# Fitting a nanobody to a bacterial DUF6881 protein

The surface that the nanobody covers on its target, a bacterial DUF6881 domain-containing protein, is built mostly from loops, with a short helical stretch and a few strand residues. Acidic and other polar side chains share it with prolines and hydrophobic groups.

Target sequence: MNYILVEWIHDLPDEPSLLLSELDQQQNEVRKIEVFPNGKVGYASSGFEVGGTRLSIEPIPDLNEIASDPQFKPRYISKEEFEKFWNENVIR

Starting nanobody, 116 residues: QLQLVESGGGLVQAGGSLRLSCTASGSAYSMGWFRQGPGKEREFVAVIYLSSGSTYYVDSVKGRFTISRDNAKNTLYLQMNSLKSEDTAVYYCAAKEYILSPTDYWGKGTRVTVSS

Numbering runs sequentially along each chain and follows no antibody scheme. Each step applies its substitutions to the baseline, the best design so far, and is compared with it. All the structures and binding outcomes here come from computation, and none has been measured.

## 1. L100V

Binder Leu100, in the third antigen-binding loop (CDR3), becomes the shorter, beta-branched valine. The starting design cannot be placed reliably on the target, so the leucine has no assignable contacts. The L100V variant is dropped, as it is predicted to bind worse. Its placement is also uncertain, leaving no contacts to explain the loss.

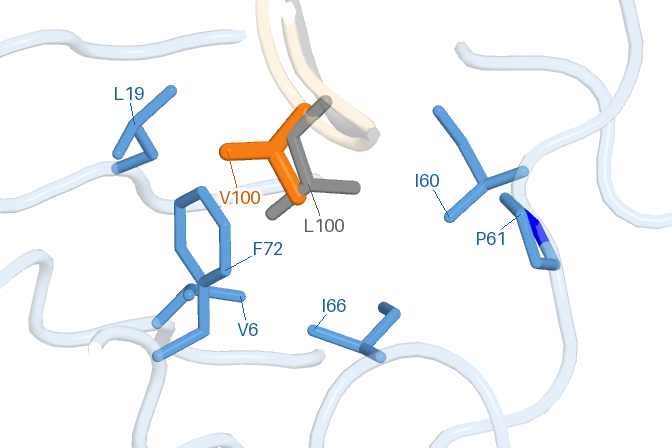
L100V beside target Val6, Ile60, Ile66 and Phe72, with the old side chain gray, the new one orange and target residues blue. The close-ups each come from a single predicted structure, whose polar contacts are dashed; the text counts only contacts that most of the models share.

## 2. K96Y

Binder Lys96, near the start of CDR3 and with no known partner, becomes tyrosine. Predicted affinity following K96Y turns out lower, so lysine stays. The complex remains unresolved, and we cannot tell whether the lost charge or the added ring matters.

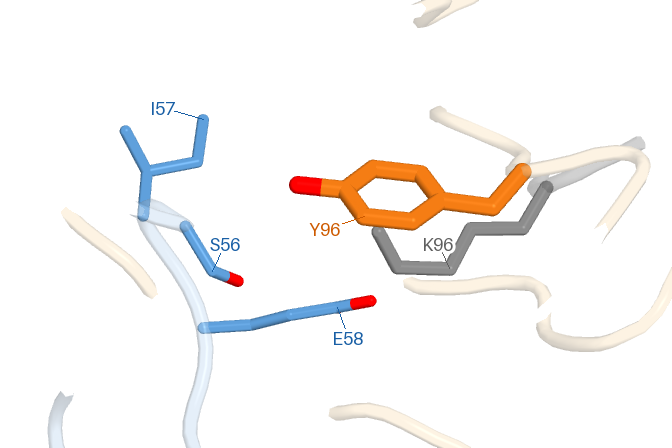
K96Y with target Ser56, Ile57 and Glu58.

## 3. K96Y and I99L

K96Y is now paired with I99L, which moves a side-chain branch one carbon outward. Neither original binder residue has defined contacts. The double mutant's modelled binding is diminished, and it is set aside. No dependable arrangement emerges, so we learn only that I99L does not rescue K96Y.

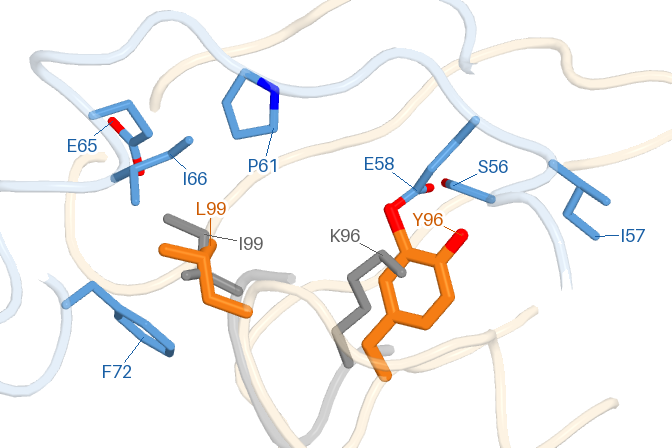
K96Y and I99L with target Ile57, Glu58, Pro61, Ile66 and Phe72.

## 4. T103Q

Binder Thr103, whose partners are unknown, becomes the longer but still polar glutamine. T103Q is predicted to be roughly affinity-preserving, and the baseline keeps threonine. The binder still lacks a settled position, so this apparent tolerance says little about the interface.

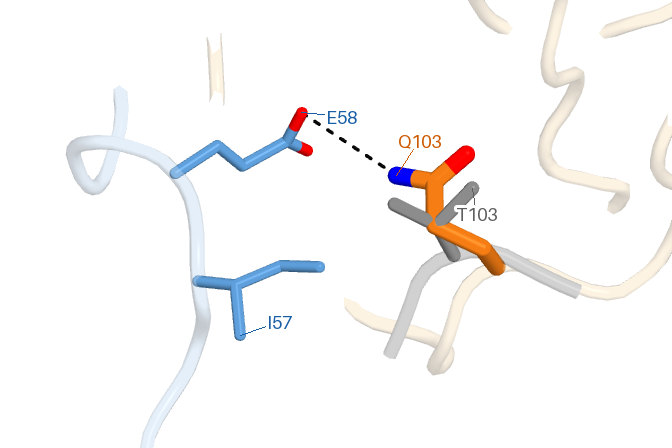
T103Q beside target Ile57 and Glu58.

## 5. S51T and L100T

Threonine replaces binder Ser51, in CDR2, and Leu100, neither of which has established contacts. With this pair, computed binding gets worse, and both substitutions are discarded. There is again no trustworthy complex. Together with step 1, this may suggest that short, beta-branched residues suit position 100 poorly, although S51T could contribute.

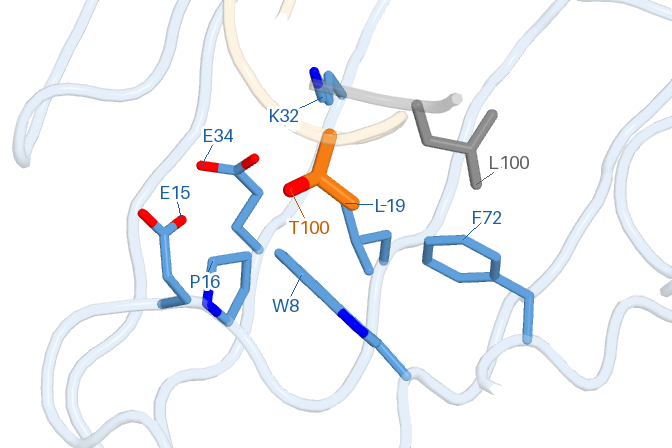
L100T with target Trp8, Glu15, Leu19 and Phe72.

## 6. K96R

Binder Lys96, still without an identified partner, becomes arginine. The K96R variant shows poorer predicted binding and is not kept. Its docking is too uncertain to supply a reason, but since arginine retains the positive charge, charge alone seems not to account for the preference for lysine.

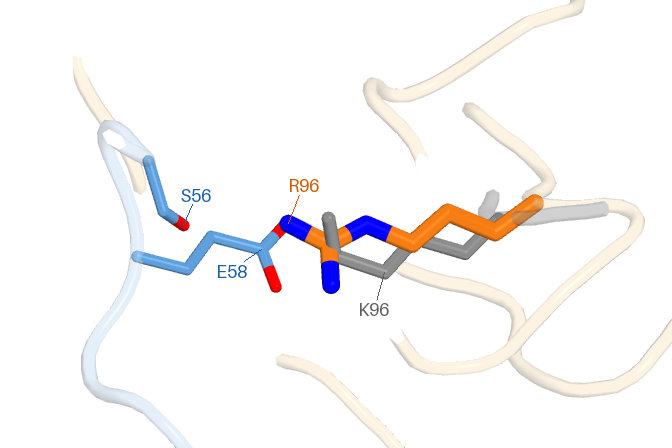
K96R near target Ser56 and Glu58.

## 7. Y29K and S51Q

Binder Tyr29, in CDR1, becomes lysine, while Ser51 becomes glutamine. No contacts can be assigned to either old residue. This variant is a keeper, predicted to bind far better, and it becomes the baseline.

The nanobody now takes a well-defined position. Its Lys29 forms a salt bridge with target Asp69, and its Gln51 just grazes target Ser68. Pairing opposite charges at the end of the target's helix could plausibly anchor the binder, but the substitutions arrive together and neither can take sole credit.

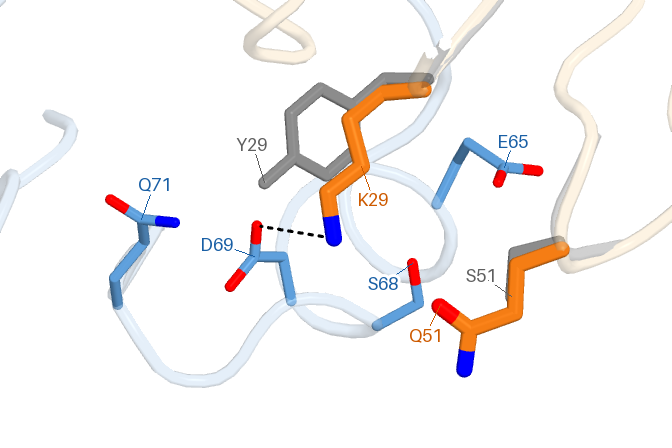
Y29K and S51Q with target Glu65, Ser68, Asp69 and Gln71.

## 8. Y98K and I99R

Binder Tyr98 rests against target Trp8, Leu12 and Phe72, and binder Ile99 against target Glu65 and Ile66. They become lysine and arginine, respectively. Predicted affinity turns out far lower, and the baseline stands.

The variant loses its defined placement. Although the target carries many acidic groups, this patch is mainly hydrophobic. Burying charges there would strip them of water with little compensation, a likely reason for the pair's effect.

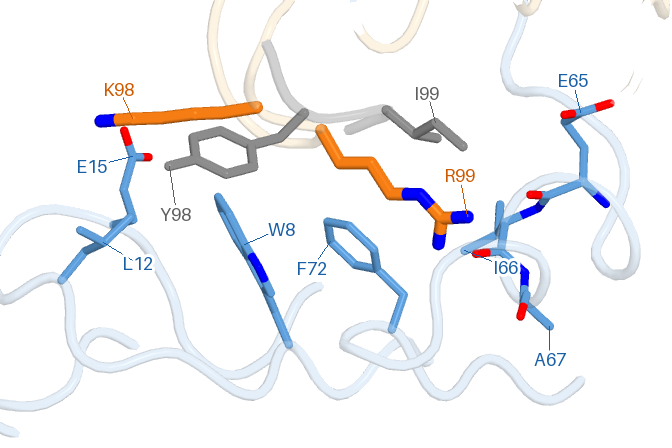
Y98K and I99R, overlaid on the earlier design's pose, with target Trp8, Leu12, Glu65, Ile66 and Phe72.

## 9. S52Q

Binder Ser52, which hydrogen-bonds to target Glu65, becomes glutamine. In mutant S52Q, modelled binding is enhanced, and the substitution joins the baseline.

Gln52 lies along target Asn64, Glu65 and Ser68 and makes a backbone hydrogen bond to Glu65. Binder Gln51 and Ser54 also gain backbone hydrogen bonds to that glutamate, and binder Tyr49 gains a bond to the backbone of target Pro59. Binder Ile99 loses contact with target Ile66. The longer side chain probably helps seat CDR2 against the helix.

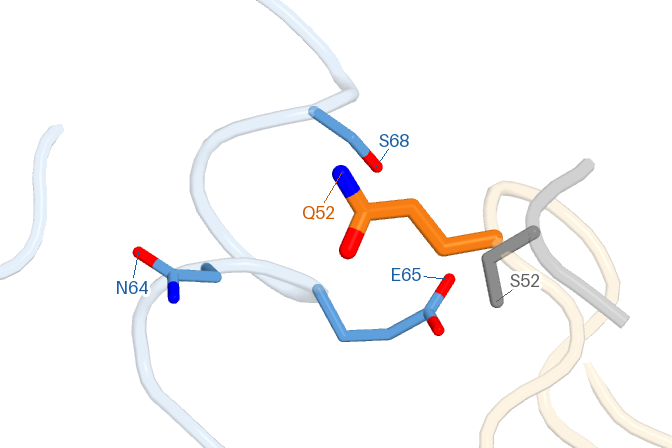
S52Q alongside target Asn64, Glu65 and Ser68.

## 10. S54F

Binder Ser54 hydrogen-bonds to target Glu65 through its backbone and its hydroxyl, and here becomes phenylalanine. S54F is predicted to be strongly affinity-lowering, so serine stays.

Phe54 leans on target Asp62 and Glu65 without those bonds. Binder Gln52 leaves target Ser68, and binder Tyr98 trades target Leu12 for Phe72. Binder Ile99 and Pro102 gain packing against target Ile66 and Glu15, respectively. The added packing apparently cannot replace hydrogen bonding to a carboxylate.

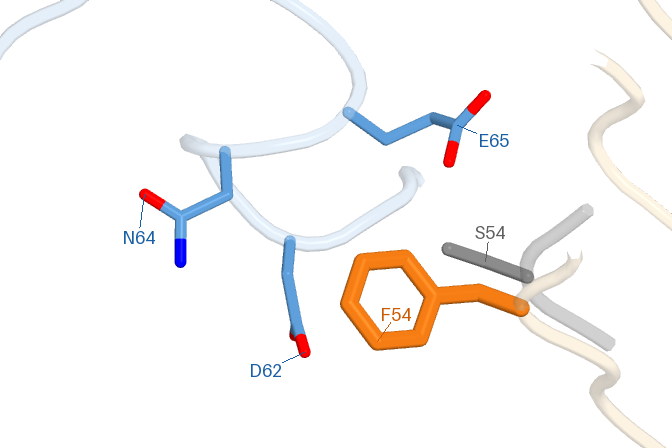
S54F with target Asp62, Asn64 and Glu65.

## 11. Y49N and Y98N

Binder Tyr49 hydrogen-bonds to target Glu58 and the Pro59 backbone, and presses against target Pro61 and Glu65. Binder Tyr98 contacts target Trp8 and Leu12. When both tyrosines become asparagine, predicted binding gets much worse, and the baseline is retained.

The variant has no reliable binding geometry. Asparagine likely lacks the reach and flat nonpolar surface of these rings, though the loss cannot be divided between the sites.

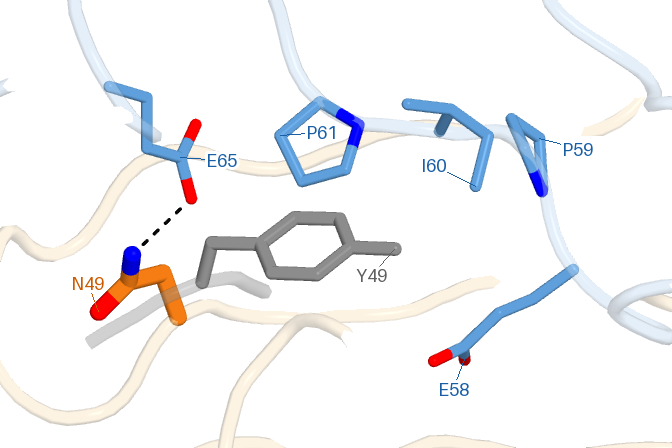
Y49N with target Glu58, Pro59, Pro61 and Glu65.

## 12. Y49I and Y56L

Binder Tyr49, with the contacts just described, becomes isoleucine. Binder Tyr56, which covers target Pro59 and Pro61 and hydrogen-bonds to the backbone of target Asp62, becomes leucine. The variant shows far poorer computed binding and is discarded.

Ile49 keeps only target Pro61, and Leu56 only target Pro59. The binder also loses the Lys29 salt bridge and the backbone bonds from Gln51 and Gln52 to target Glu65. Hydrophobicity alone seems insufficient for this pair, whose rings and hydroxyls may position the neighboring loops.

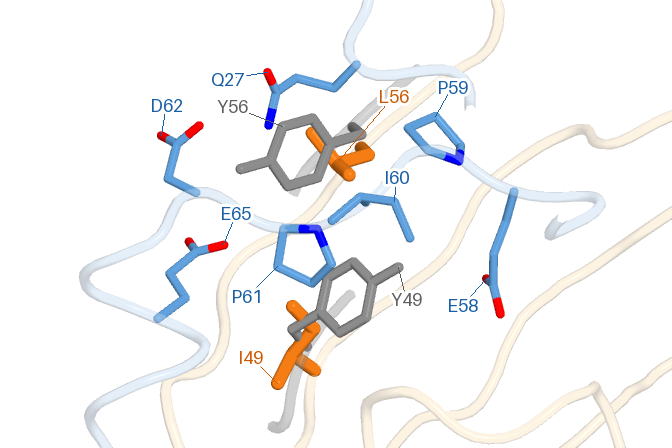
Y49I and Y56L with target Glu58, Pro59, Pro61, Asp62 and Glu65.

## 13. G53E and D104S

Binder Gly53, which lightly brushes target Glu65, becomes glutamate. Binder Asp104, in marginal contact with target Ile57, becomes serine. The variant is dropped, with far worse predicted binding.

It can no longer be positioned with confidence, which such faint original contacts do not explain. The new glutamate might repel target Glu65 or strain a turn that needs glycine, while losing the aspartate might reshape CDR3.

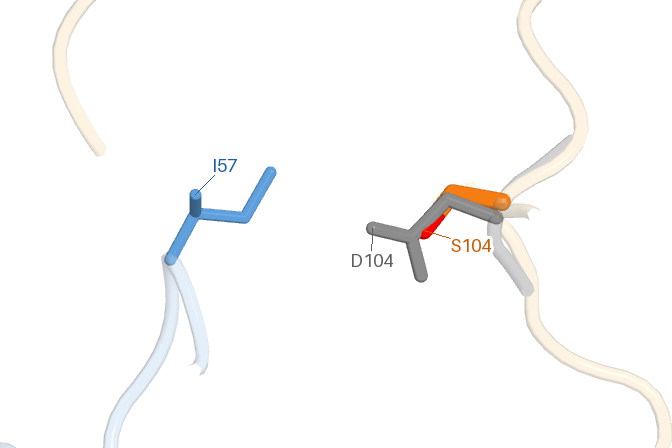
D104S, superimposed on the earlier design's pose, beside target Ile57.

## 14. Y49Q

Binder Tyr49, spanning target Glu58, Pro59, Pro61 and Glu65, changes on its own to glutamine. Expected affinity following Y49Q turns out lower, so tyrosine remains.

Gln49 still lies against target Pro61 and Glu65 but lacks the tyrosine's hydrogen bonds. Binder Gln51 and Ser54 also lose their backbone bonds to target Glu65. A flexible amide seems to reproduce some of the packing without the hydroxyl's geometry.

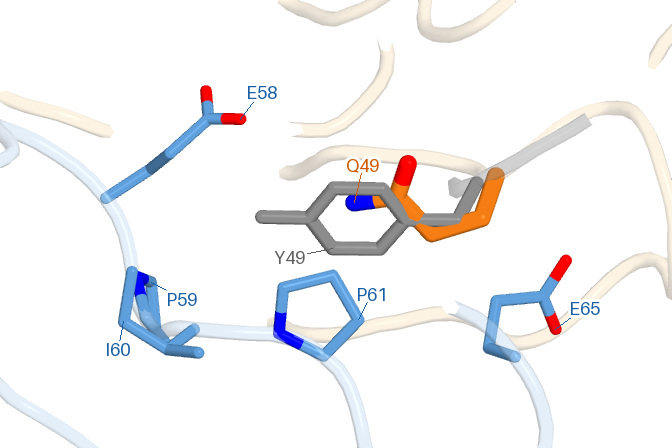
Y49Q near target Glu58, Pro59, Pro61 and Glu65.

## 15. Y49V

The same binder tyrosine, with the same partners, becomes valine. In mutant Y49V, predicted binding is greatly diminished, and the baseline holds.

Val49 touches only target Glu65. Binder Gln51 loses its backbone bond to that residue, and binder Ile99 parts from target Glu65 and Phe72. Valine costs more than glutamine, suggesting that reach matters here as well as hydrogen bonding.

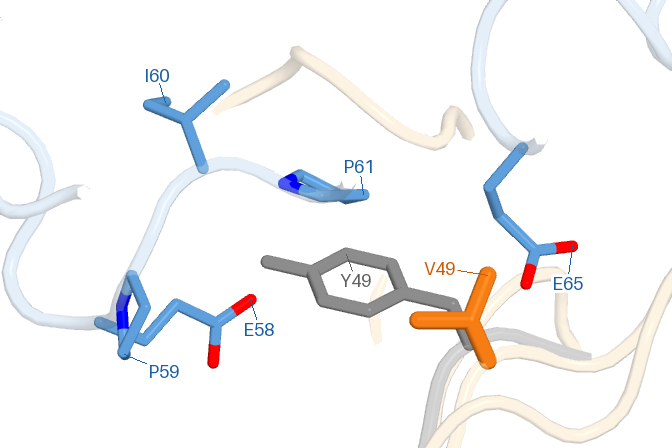
Y49V beside target Glu58, Pro59, Pro61 and Glu65.

## 16. P102Q

Binder Pro102, whose backbone hydrogen-bonds to target Arg54, becomes glutamine. P102Q is predicted to be affinity-enhancing and enters the baseline.

Gln102 hydrogen-bonds to target Glu34 and the Arg54 backbone, and nestles against target Thr53 and Arg54. Binder Ser101 gains a hydrogen bond to target Glu15, and binder Val47 now meets target Glu58. The benefit probably comes from glutamine's hydrogen-bond donors, which proline lacks, and perhaps from a freer backbone.

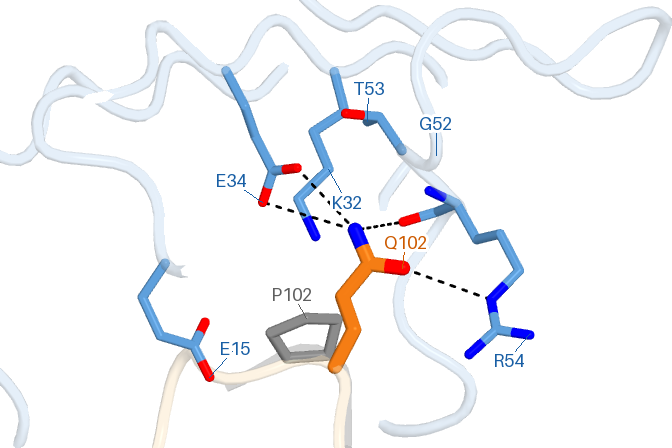
P102Q with target Glu15, Glu34, Thr53 and Arg54.

## What this target asks of a binder

The best design carries Y29K, S51Q, S52Q and P102Q. It has a confidently modelled interface and is predicted to bind far better than the start.

Final sequence: QLQLVESGGGLVQAGGSLRLSCTASGSAKSMGWFRQGPGKEREFVAVIYLQQGSTYYVDSVKGRFTISRDNAKNTLYLQMNSLKSEDTAVYYCAAKEYILSQTDYWGKGTRVTVSS

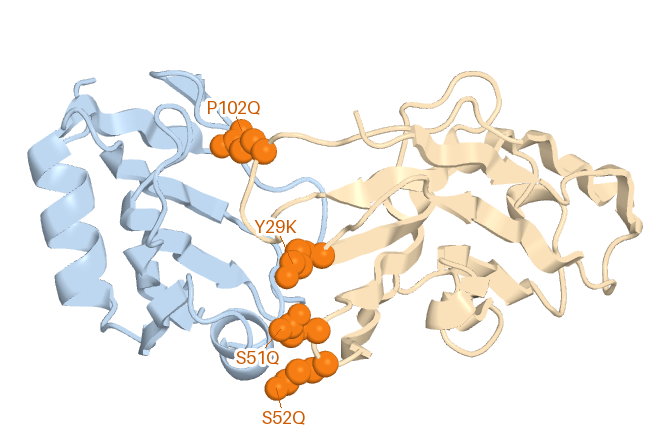
The whole final complex, with the target pale blue, the binder pale orange and side chains that differ from the start as orange spheres.

Around the target's helix, the predictions favor polar partners. Binder Lys29 pairs with target Asp69, while binder Gln51, Gln52 and the small Ser54 hydrogen-bond to target Glu65. Along the target loop from Glu58 to Asp62, they favor tyrosines at binder positions 49 and 56, offering rings to the prolines and hydroxyls for hydrogen bonds. The evidence is most direct for position 49.

In CDR3, the favored pattern is aromatic or aliphatic side chains at positions 98 to 100, covering target Val6, Trp8, Leu12, Ile60, Ile66 and Phe72. Polar binder Ser101 and Gln102 then reach target Glu15 and Glu34.

The predictions argue against shortening binder Tyr49 or putting a bulky ring at position 54. They also disfavor positive charges at 98 and 99 together, and G53E combined with D104S. Keeping binder Lys96 and Leu100 looks prudent, though that evidence comes from designs with uncertain placement.